The target was UPF0102 protein ENP65_01200 from a Dehalococcoidia bacterium, possibly a single domain of it. The site covered part of a helix, the loop and strand following it, and a second strand near the C-terminus.

Target sequence: MSRTGEAGRQAERAARDYLVGQGYTVREVNFRTRLGEVDIIAEKDGCVVFVEVRARRAGGLAGPAESVTPRKLWRLVQAALEYRANRPELPPQVRFDFIGVELDGAGRPRRLDHIENILEAPPGLI

Starting nanobody (VHH): QVQLVESGGGSVQPGESLRLSCQASGRISDFAVVAWYRQAPGKQRELVARIYKGGFSDYGDSAWGRFTISRDNTRNTVYLQMTSLNVEDTAVYYCNGRILSERGRQGYIDYWGRGTQVTVSS

Co-folded model of the target and the binder:
């Protein structure tokens, strides 16, 4: 996308504000390692949540299966493994979520879809 | 020191409407989210409505379809328009705002108003 950086940043800000409003602790944004990346890392109710965020145009409201490829899921898991490896204090439960943000022409969020638990991983495996 | 001050509460009859106001001493546009909560005597505080910085809103179950949250940045005010009120809506209504901050334990600082009483009775 020719505006991926700007649209991506706008979507990430909207997702962060949303998560804060939902009572999550936002631990980190834009966590990257050699093998993986995660847009937002948050925590709520004893669960560490790794969030993939995608900006969308009107009419592009496809679900996680159409927006999150197997490669992206693999990279998300790798980032989660790295994040937890150096942070033994984190709660043991892990969840992977998707947030789709529909932006208008001015870059304002018009709609936000939060889909919890897009990847089933046993607690403690990661 | 940001302060949030609620107003517009009062006593009304079932079926009537009220509009609550939450005015910020700072810039209301600095909040990541502004919300209305309510608490009836002996009950837990519950979400009524939220409005996010970008203008997106969501609602608690009790408010769905009857209440509307809105924001006026020039007046530094968030409103809660309540319609079709019933006795179960009787509560103290609190304004809450969250500002992103590195100083906050959760990455934000919570601000709470003192509340405004809404009473619905025949």
């Amino acid at each position: 996308m020719s505006r991926t950086g700007e649209a991506g940043r706008q979507a990430e800000r909207a997702a962060r504000d949303y998560l804060v409003g939902q009572g999550y602790t936002v631990r980190e944004v834009n966590f990257r390692t050699r093998l993986g990346e995660v847009d937002i890392i948050a925590e709520k109710d004893g669960c560490v949540v790794f969030v993939e965020v995608r900006a969308r145009r009107a009419g592009g409201l496809a679900g996680p299966a159409e927006s999150v490829t197997p490669r992206k899921l693999w990279r998300l898991v790798q980032a989660a493994l790295e994040y937890r490896a150096n942070r033994p204090e984190l709660p043991p439960q892990v969840r992977f979520d998707f947030i789709g943000v529909e932006l208008d022409g001015a870059g304002r969020p018009r709609r936000l879809d939060h889909i919890e638990n897009i990847l089933e991983a046993p607690p403690g495996l990661i | 020191q940001v302060q949030l001050v609620e107003s517009g509460g009062g006593s009304v009859q079932p079926g009537e409407s009220l509009r609550l106001s939450c005015q910020a001493s700072g810039r209301i546009s600095d909040f990541a989210v502004v919300a209305w909560y309510r608490q009836a005597p002996g009950k837990q505080r519950e979400l009524v409505a939220r409005i996010y910085k970008g203008g997106f809103s969501d609602y608690g179950d009790s408010a769905w379809g009857r209440f509307t949250i809105s924001r006026d940045n020039t007046r530094n005010t968030v409103y809660l328009q309540m319609t079709s009120l019933n006795v179960e809506d009787t509560a103290v209504y609190y304004c809450n705002g969250r500002i992103l901050s590195e100083r906050g334990r959760q990455g934000y600082i919570d601000y709470w108003g003192r509340g405004t009483q809404v009473t619905v009775s025949s």

All structures and outcomes here came from computation, and none from measurement. Residues are numbered sequentially along each chain, not by an antibody scheme. Each variant was made from the template, the best design so far, and compared with it.

In the starting model, the binder's A32 and V33 in CDR1 rested on target D17 and G21. In CDR2, Y52 lay against target D17 and Y18, Y52 and D58 hydrogen-bonded to target Q22, R50 bonded to the backbone of target G21, and F56 met target L112. In CDR3, R98, L100 and Y108 gathered around target V20, while Q106 touched target T25.

The Y52S and Q106I variant was set against the template, and its predicted binding was far inferior. It could not be placed reliably, so its contacts were unknown. Serine lacks the ring and reach with which Y52 met target D17, Y18 and Q22, but the isoleucine introduced near target T25 could also have contributed. Neither replacement was kept.

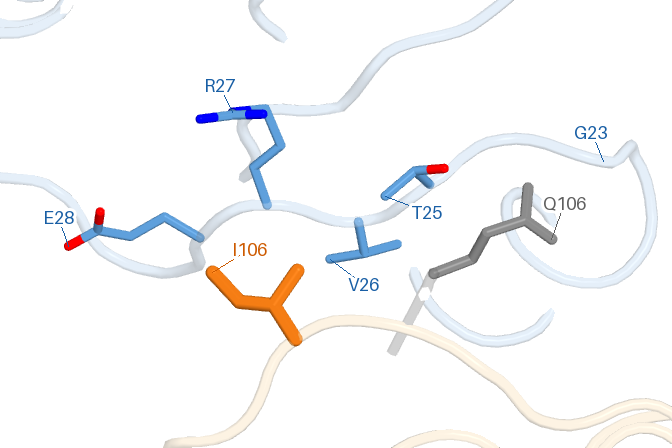
Q106I, with the variant laid onto the template's pose, shows the old side chain in gray, the new in orange, and target G23 and T25 to E28 in blue. Here and below, any dashes link polar atoms that lie close in one sampled model; a bond that most other predictions lack is treated as absent in the text.

Under L100E and R105G, modelled binding was far better. Like the leucine, E100 lay against target R16 and V20, but it added a salt bridge to R16. Glutamate plausibly suited this spot because its methylenes can cover a valine while its carboxylate pairs with an arginine. Position 105 only grazed target T25 before and after. Elsewhere, A32 gained target V20, Y108 gained target G23 and Y24, and Q106 left target T25. The two replacements shared the credit, and both entered the template.

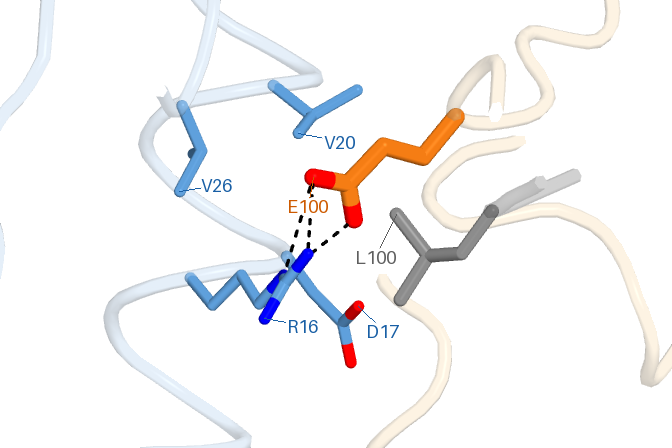
L100E is shown with target R16, D17, V20 and V26.

The F56L and G105Q variant was predicted to be a better binder than the template, and succeeded it. F56 had touched target P109 and L112, whereas leucine also met R110 and R111, suggesting a closer fit along that strand. Q105 had no lasting contact, but neighbouring Q106 gained a backbone hydrogen bond with target T25. The gain came although Y108 lost target Y24 and E100 sat near the like charge of target D17.

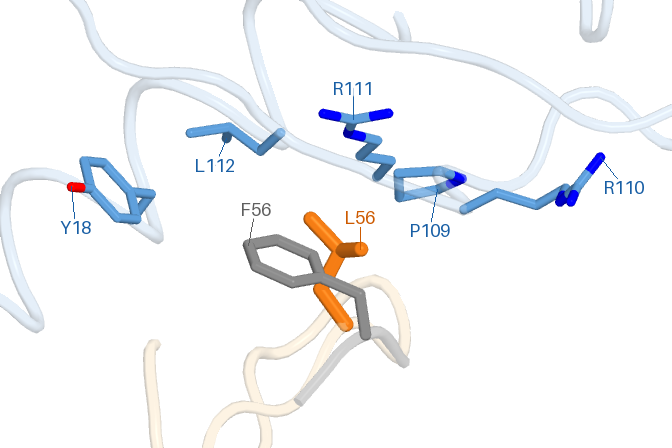
F56L is shown with target Y18 and P109 to L112.

When Y108D was introduced, computed binding was greatly weakened, and the template stood. The tyrosine had covered target V20 and G23, and with aspartate no dependable pose emerged. A short, charged side chain was presumably a poor substitute for a ring on this largely nonpolar patch.

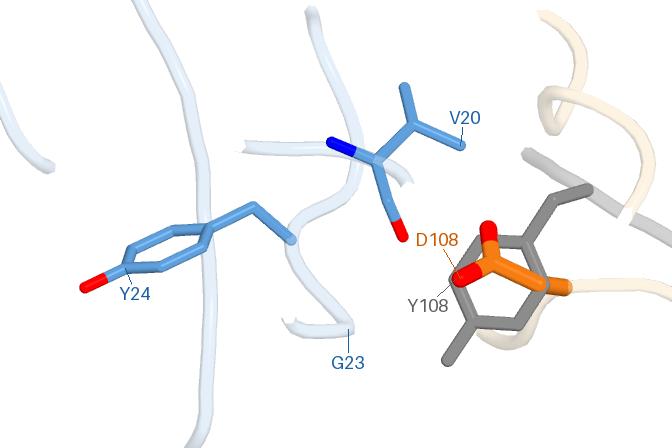
Y108D is shown with target V20, G23 and Y24.

With A32I and Y108H, affinity was expected to decrease sharply, and both were dropped. I32 kept alanine's contacts with target D17 and V20, while H108 held target V20 but lost G23. E100 also slipped off target V20, and Q106 lost its bond to target T25. Either added bulk at 32 or a smaller, more polar ring at 108 might have unsettled CDR3.

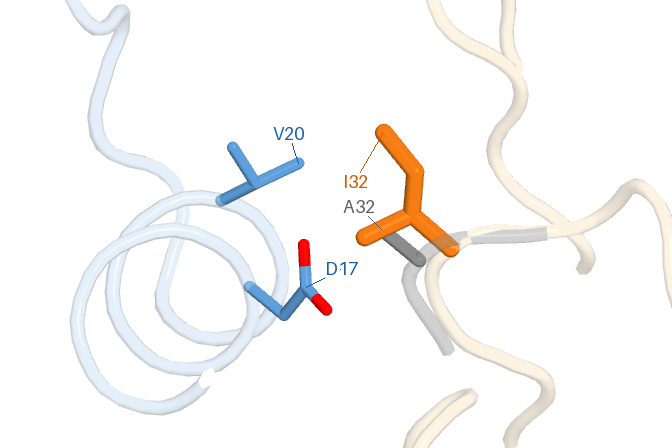
A32I is shown beside target D17 and V20.

The Y52W and Y108D variant's predicted affinity sank far below that of the template, which was retained. No trustworthy pose showed what became of the tyrosines' contacts with the target helix. Since Y108D had been very damaging alone, this said little about tryptophan at 52.

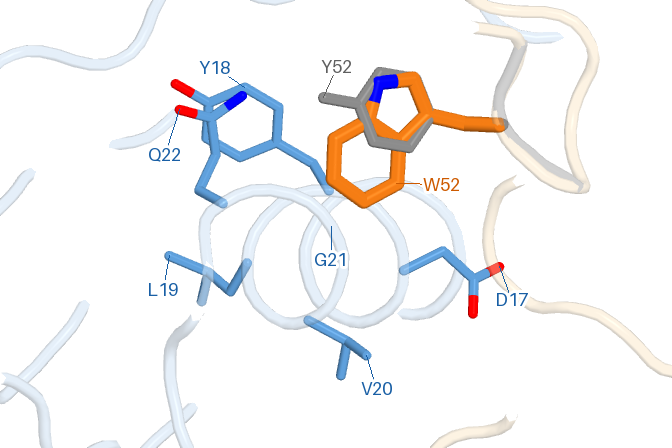
Y52W is overlaid on the template's pose, with target D17 to Q22.

Set against the template, the R50K and Y52H variant showed far inferior computed binding and was discarded. Its placement was uncertain. R50 had by then only brushed target G21 and Q22, whereas Y52 had lain against target D17 and Y18 and bonded to Q22. Histidine may have been too short to do both, though its effect was not separated from the lysine's.

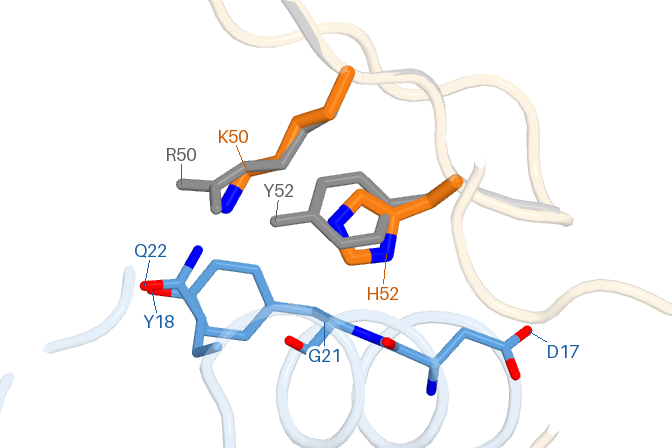
R50K and Y52H are overlaid on the template's pose, with target D17, Y18, G21 and Q22.

Under E102T, predicted binding was essentially unaffected. Neither side chain at this CDR3 position engaged the target steadily, which probably explained why removing the charge mattered so little. The template kept E102.

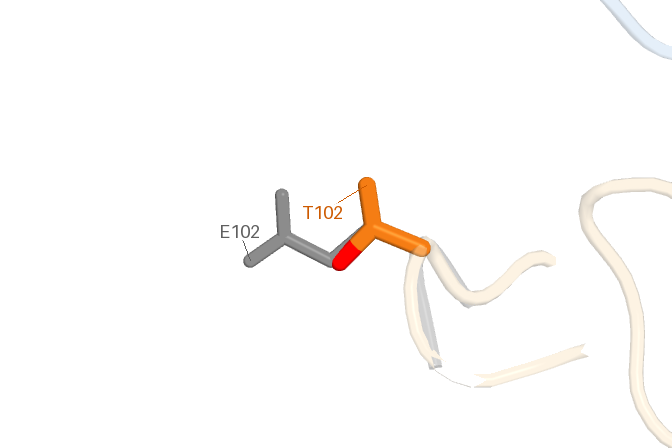
E102T is shown with no target residue near enough to draw.

The R98Y and Y108K variant was modelled as a far worse binder and was set aside. R98 had leaned on target V20 and hydrogen-bonded to the backbone of V20 and G21, while Y108 had covered target V20 and G23. No reliable pose emerged, suggesting that a ring and a positive charge could not simply trade places here.

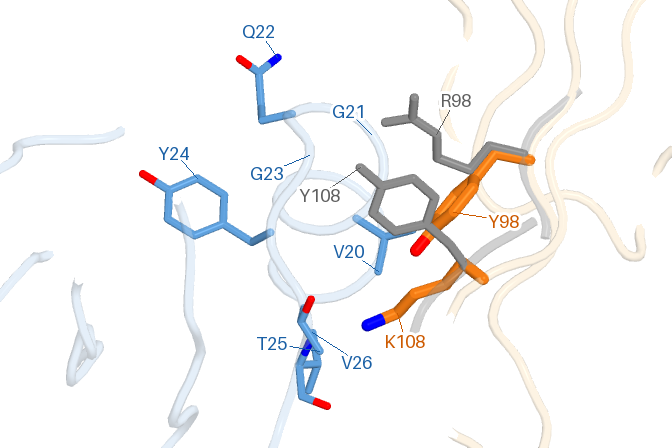
R98Y and Y108K are overlaid on the template's pose, with target V20 to V26.

When K53R was introduced into CDR2, predicted binding improved. Lysine had merely rested against target D17, whereas arginine kept that contact and added a salt bridge. Its longer reach and broad guanidinium group probably met the carboxylate more easily, at the same net charge. R53 joined the template.

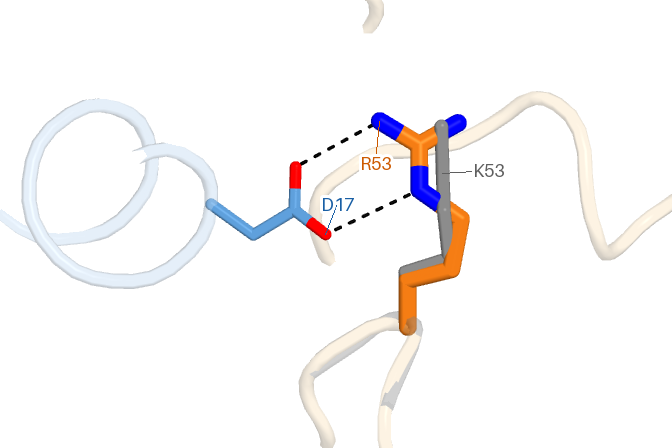
K53R is shown beside target D17.

With A32N and R53Y, affinity was expected to fall steeply, and neither was carried forward. N32 kept its contacts with target D17 and V20 and added a hydrogen bond to D17. Y53, however, gave up the salt bridge and lay against target R13, and Y108 lost target V20. The new hydrogen bond apparently could not repay those losses.

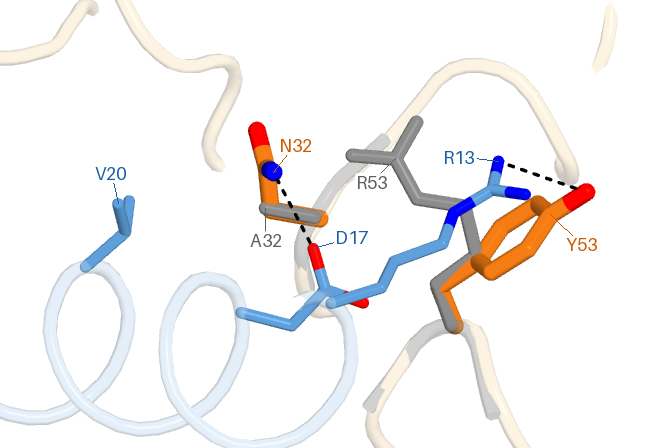
A32N and R53Y are shown with target R13, D17 and V20.

The Y52I variant's computed affinity sank below the template's, so tyrosine stayed. Isoleucine touched target A14 and D17 but lost the contact with Y18 and the hydrogen bond to Q22. This single replacement suggested that hydrophobic bulk could not stand in for a ring tipped with a hydroxyl.

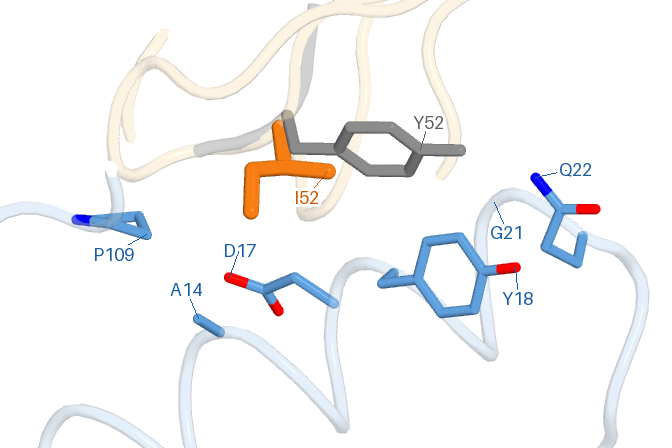
Y52I is shown with target residues including A14, D17, Y18 and Q22.

Compared with the template, the Q105G and I109V variant was practically indistinguishable in predicted binding and was not adopted. Where Q105 had no steady partner, G105 formed a backbone-to-backbone hydrogen bond with target V26, but Q106 lost its bond to target T25, perhaps an even exchange. Position 109 made no lasting contact with either side chain.

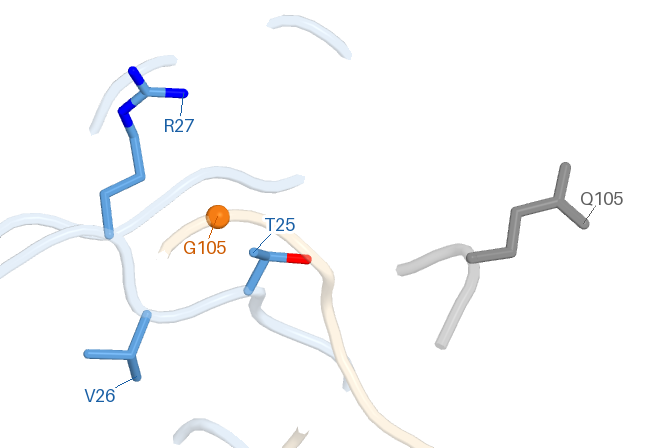
Q105G is shown with target T25, V26 and R27, the template laid onto the variant's pose.

Under Q105G alone, modelled binding was about the same, and Q105 remained. The glycine only skimmed target T25. This indifference suggested that the earlier gain from F56L and G105Q owed more to the leucine.

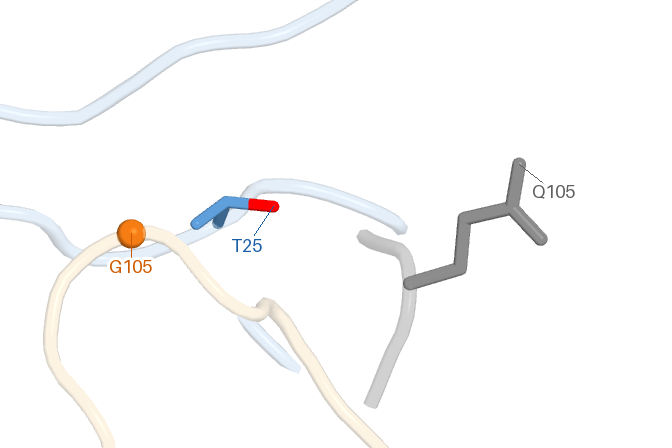
Q105G is shown with target T25, the template laid onto the variant's pose.

The E100L and Q106E variant was predicted to be a worse binder, and the template was kept. L100 retained target V20 but lost both packing and salt bridge with R16. E106 exchanged the backbone bond with target T25 for packing and a salt bridge with target R27. Salt bridges thus seemed not to be interchangeable, although neither replacement was tested alone.

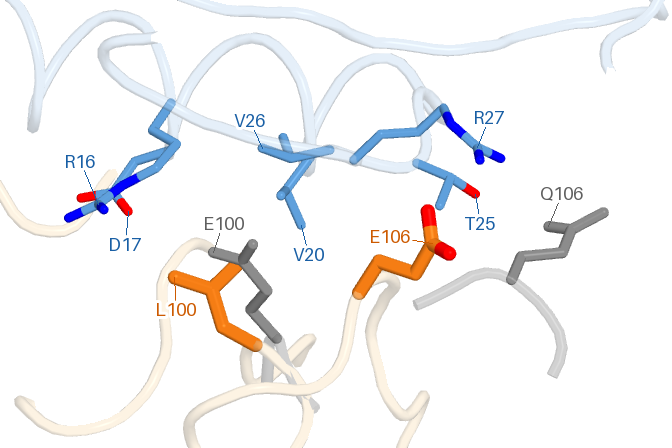
E100L and Q106E are shown with target residues including R16, V20, T25 and R27.

When R98Q was introduced, computed binding was greatly weakened, and arginine stayed. Glutamine still touched target V20 but no longer hydrogen-bonded to its backbone. Although R50 gained target G21, A32 and E100 lost target V20, and L56 lost target L112. The arginine's bond therefore seemed to position the binder well beyond its own loop.

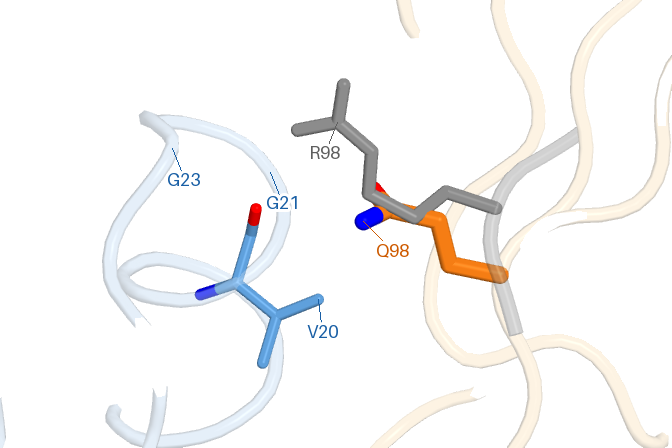
R98Q is shown with target V20, G21 and G23.

The best design overall carried K53R, F56L, L100E and R105Q. It was predicted to bind far better than the start, with a confidently modelled interface.

Final sequence: QVQLVESGGGSVQPGESLRLSCQASGRISDFAVVAWYRQAPGKQRELVARIYRGGLSDYGDSAWGRFTISRDNTRNTVYLQMTSLNVEDTAVYYCNGRIESERGQQGYIDYWGRGTQVTVSS

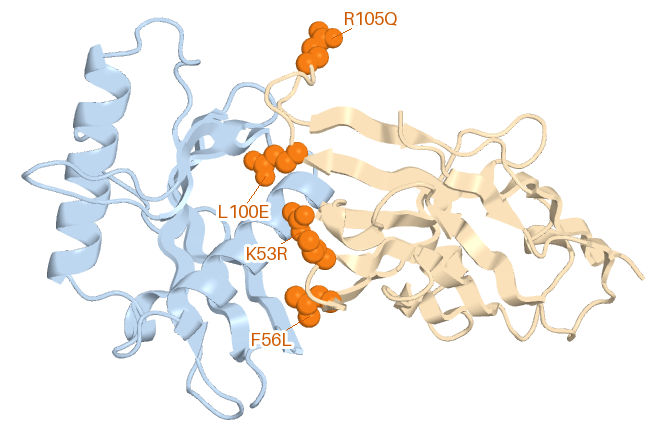
The final complex is shown with the target in pale blue, the binder in pale orange, and side chains that differ from the start as orange spheres.

The predictions favored a binder that surrounded target V20, with arginine at 98 bonding to its backbone and tyrosine at 108 covering it and target G23. They favored opposite charges for the charged helix residues, with E100 facing target R16 and R53 facing target D17. In CDR2 they also preferred tyrosine at 52, spanning target D17, Y18 and Q22, and probably leucine at 56 along target R110 to L112. Binder positions 102 and 105 tolerated the single replacements tried. The changes to avoid were shortening R98, replacing either tyrosine and giving up either salt bridge to the helix. Enlarging A32 also looked unpromising, although that evidence came only from paired replacements.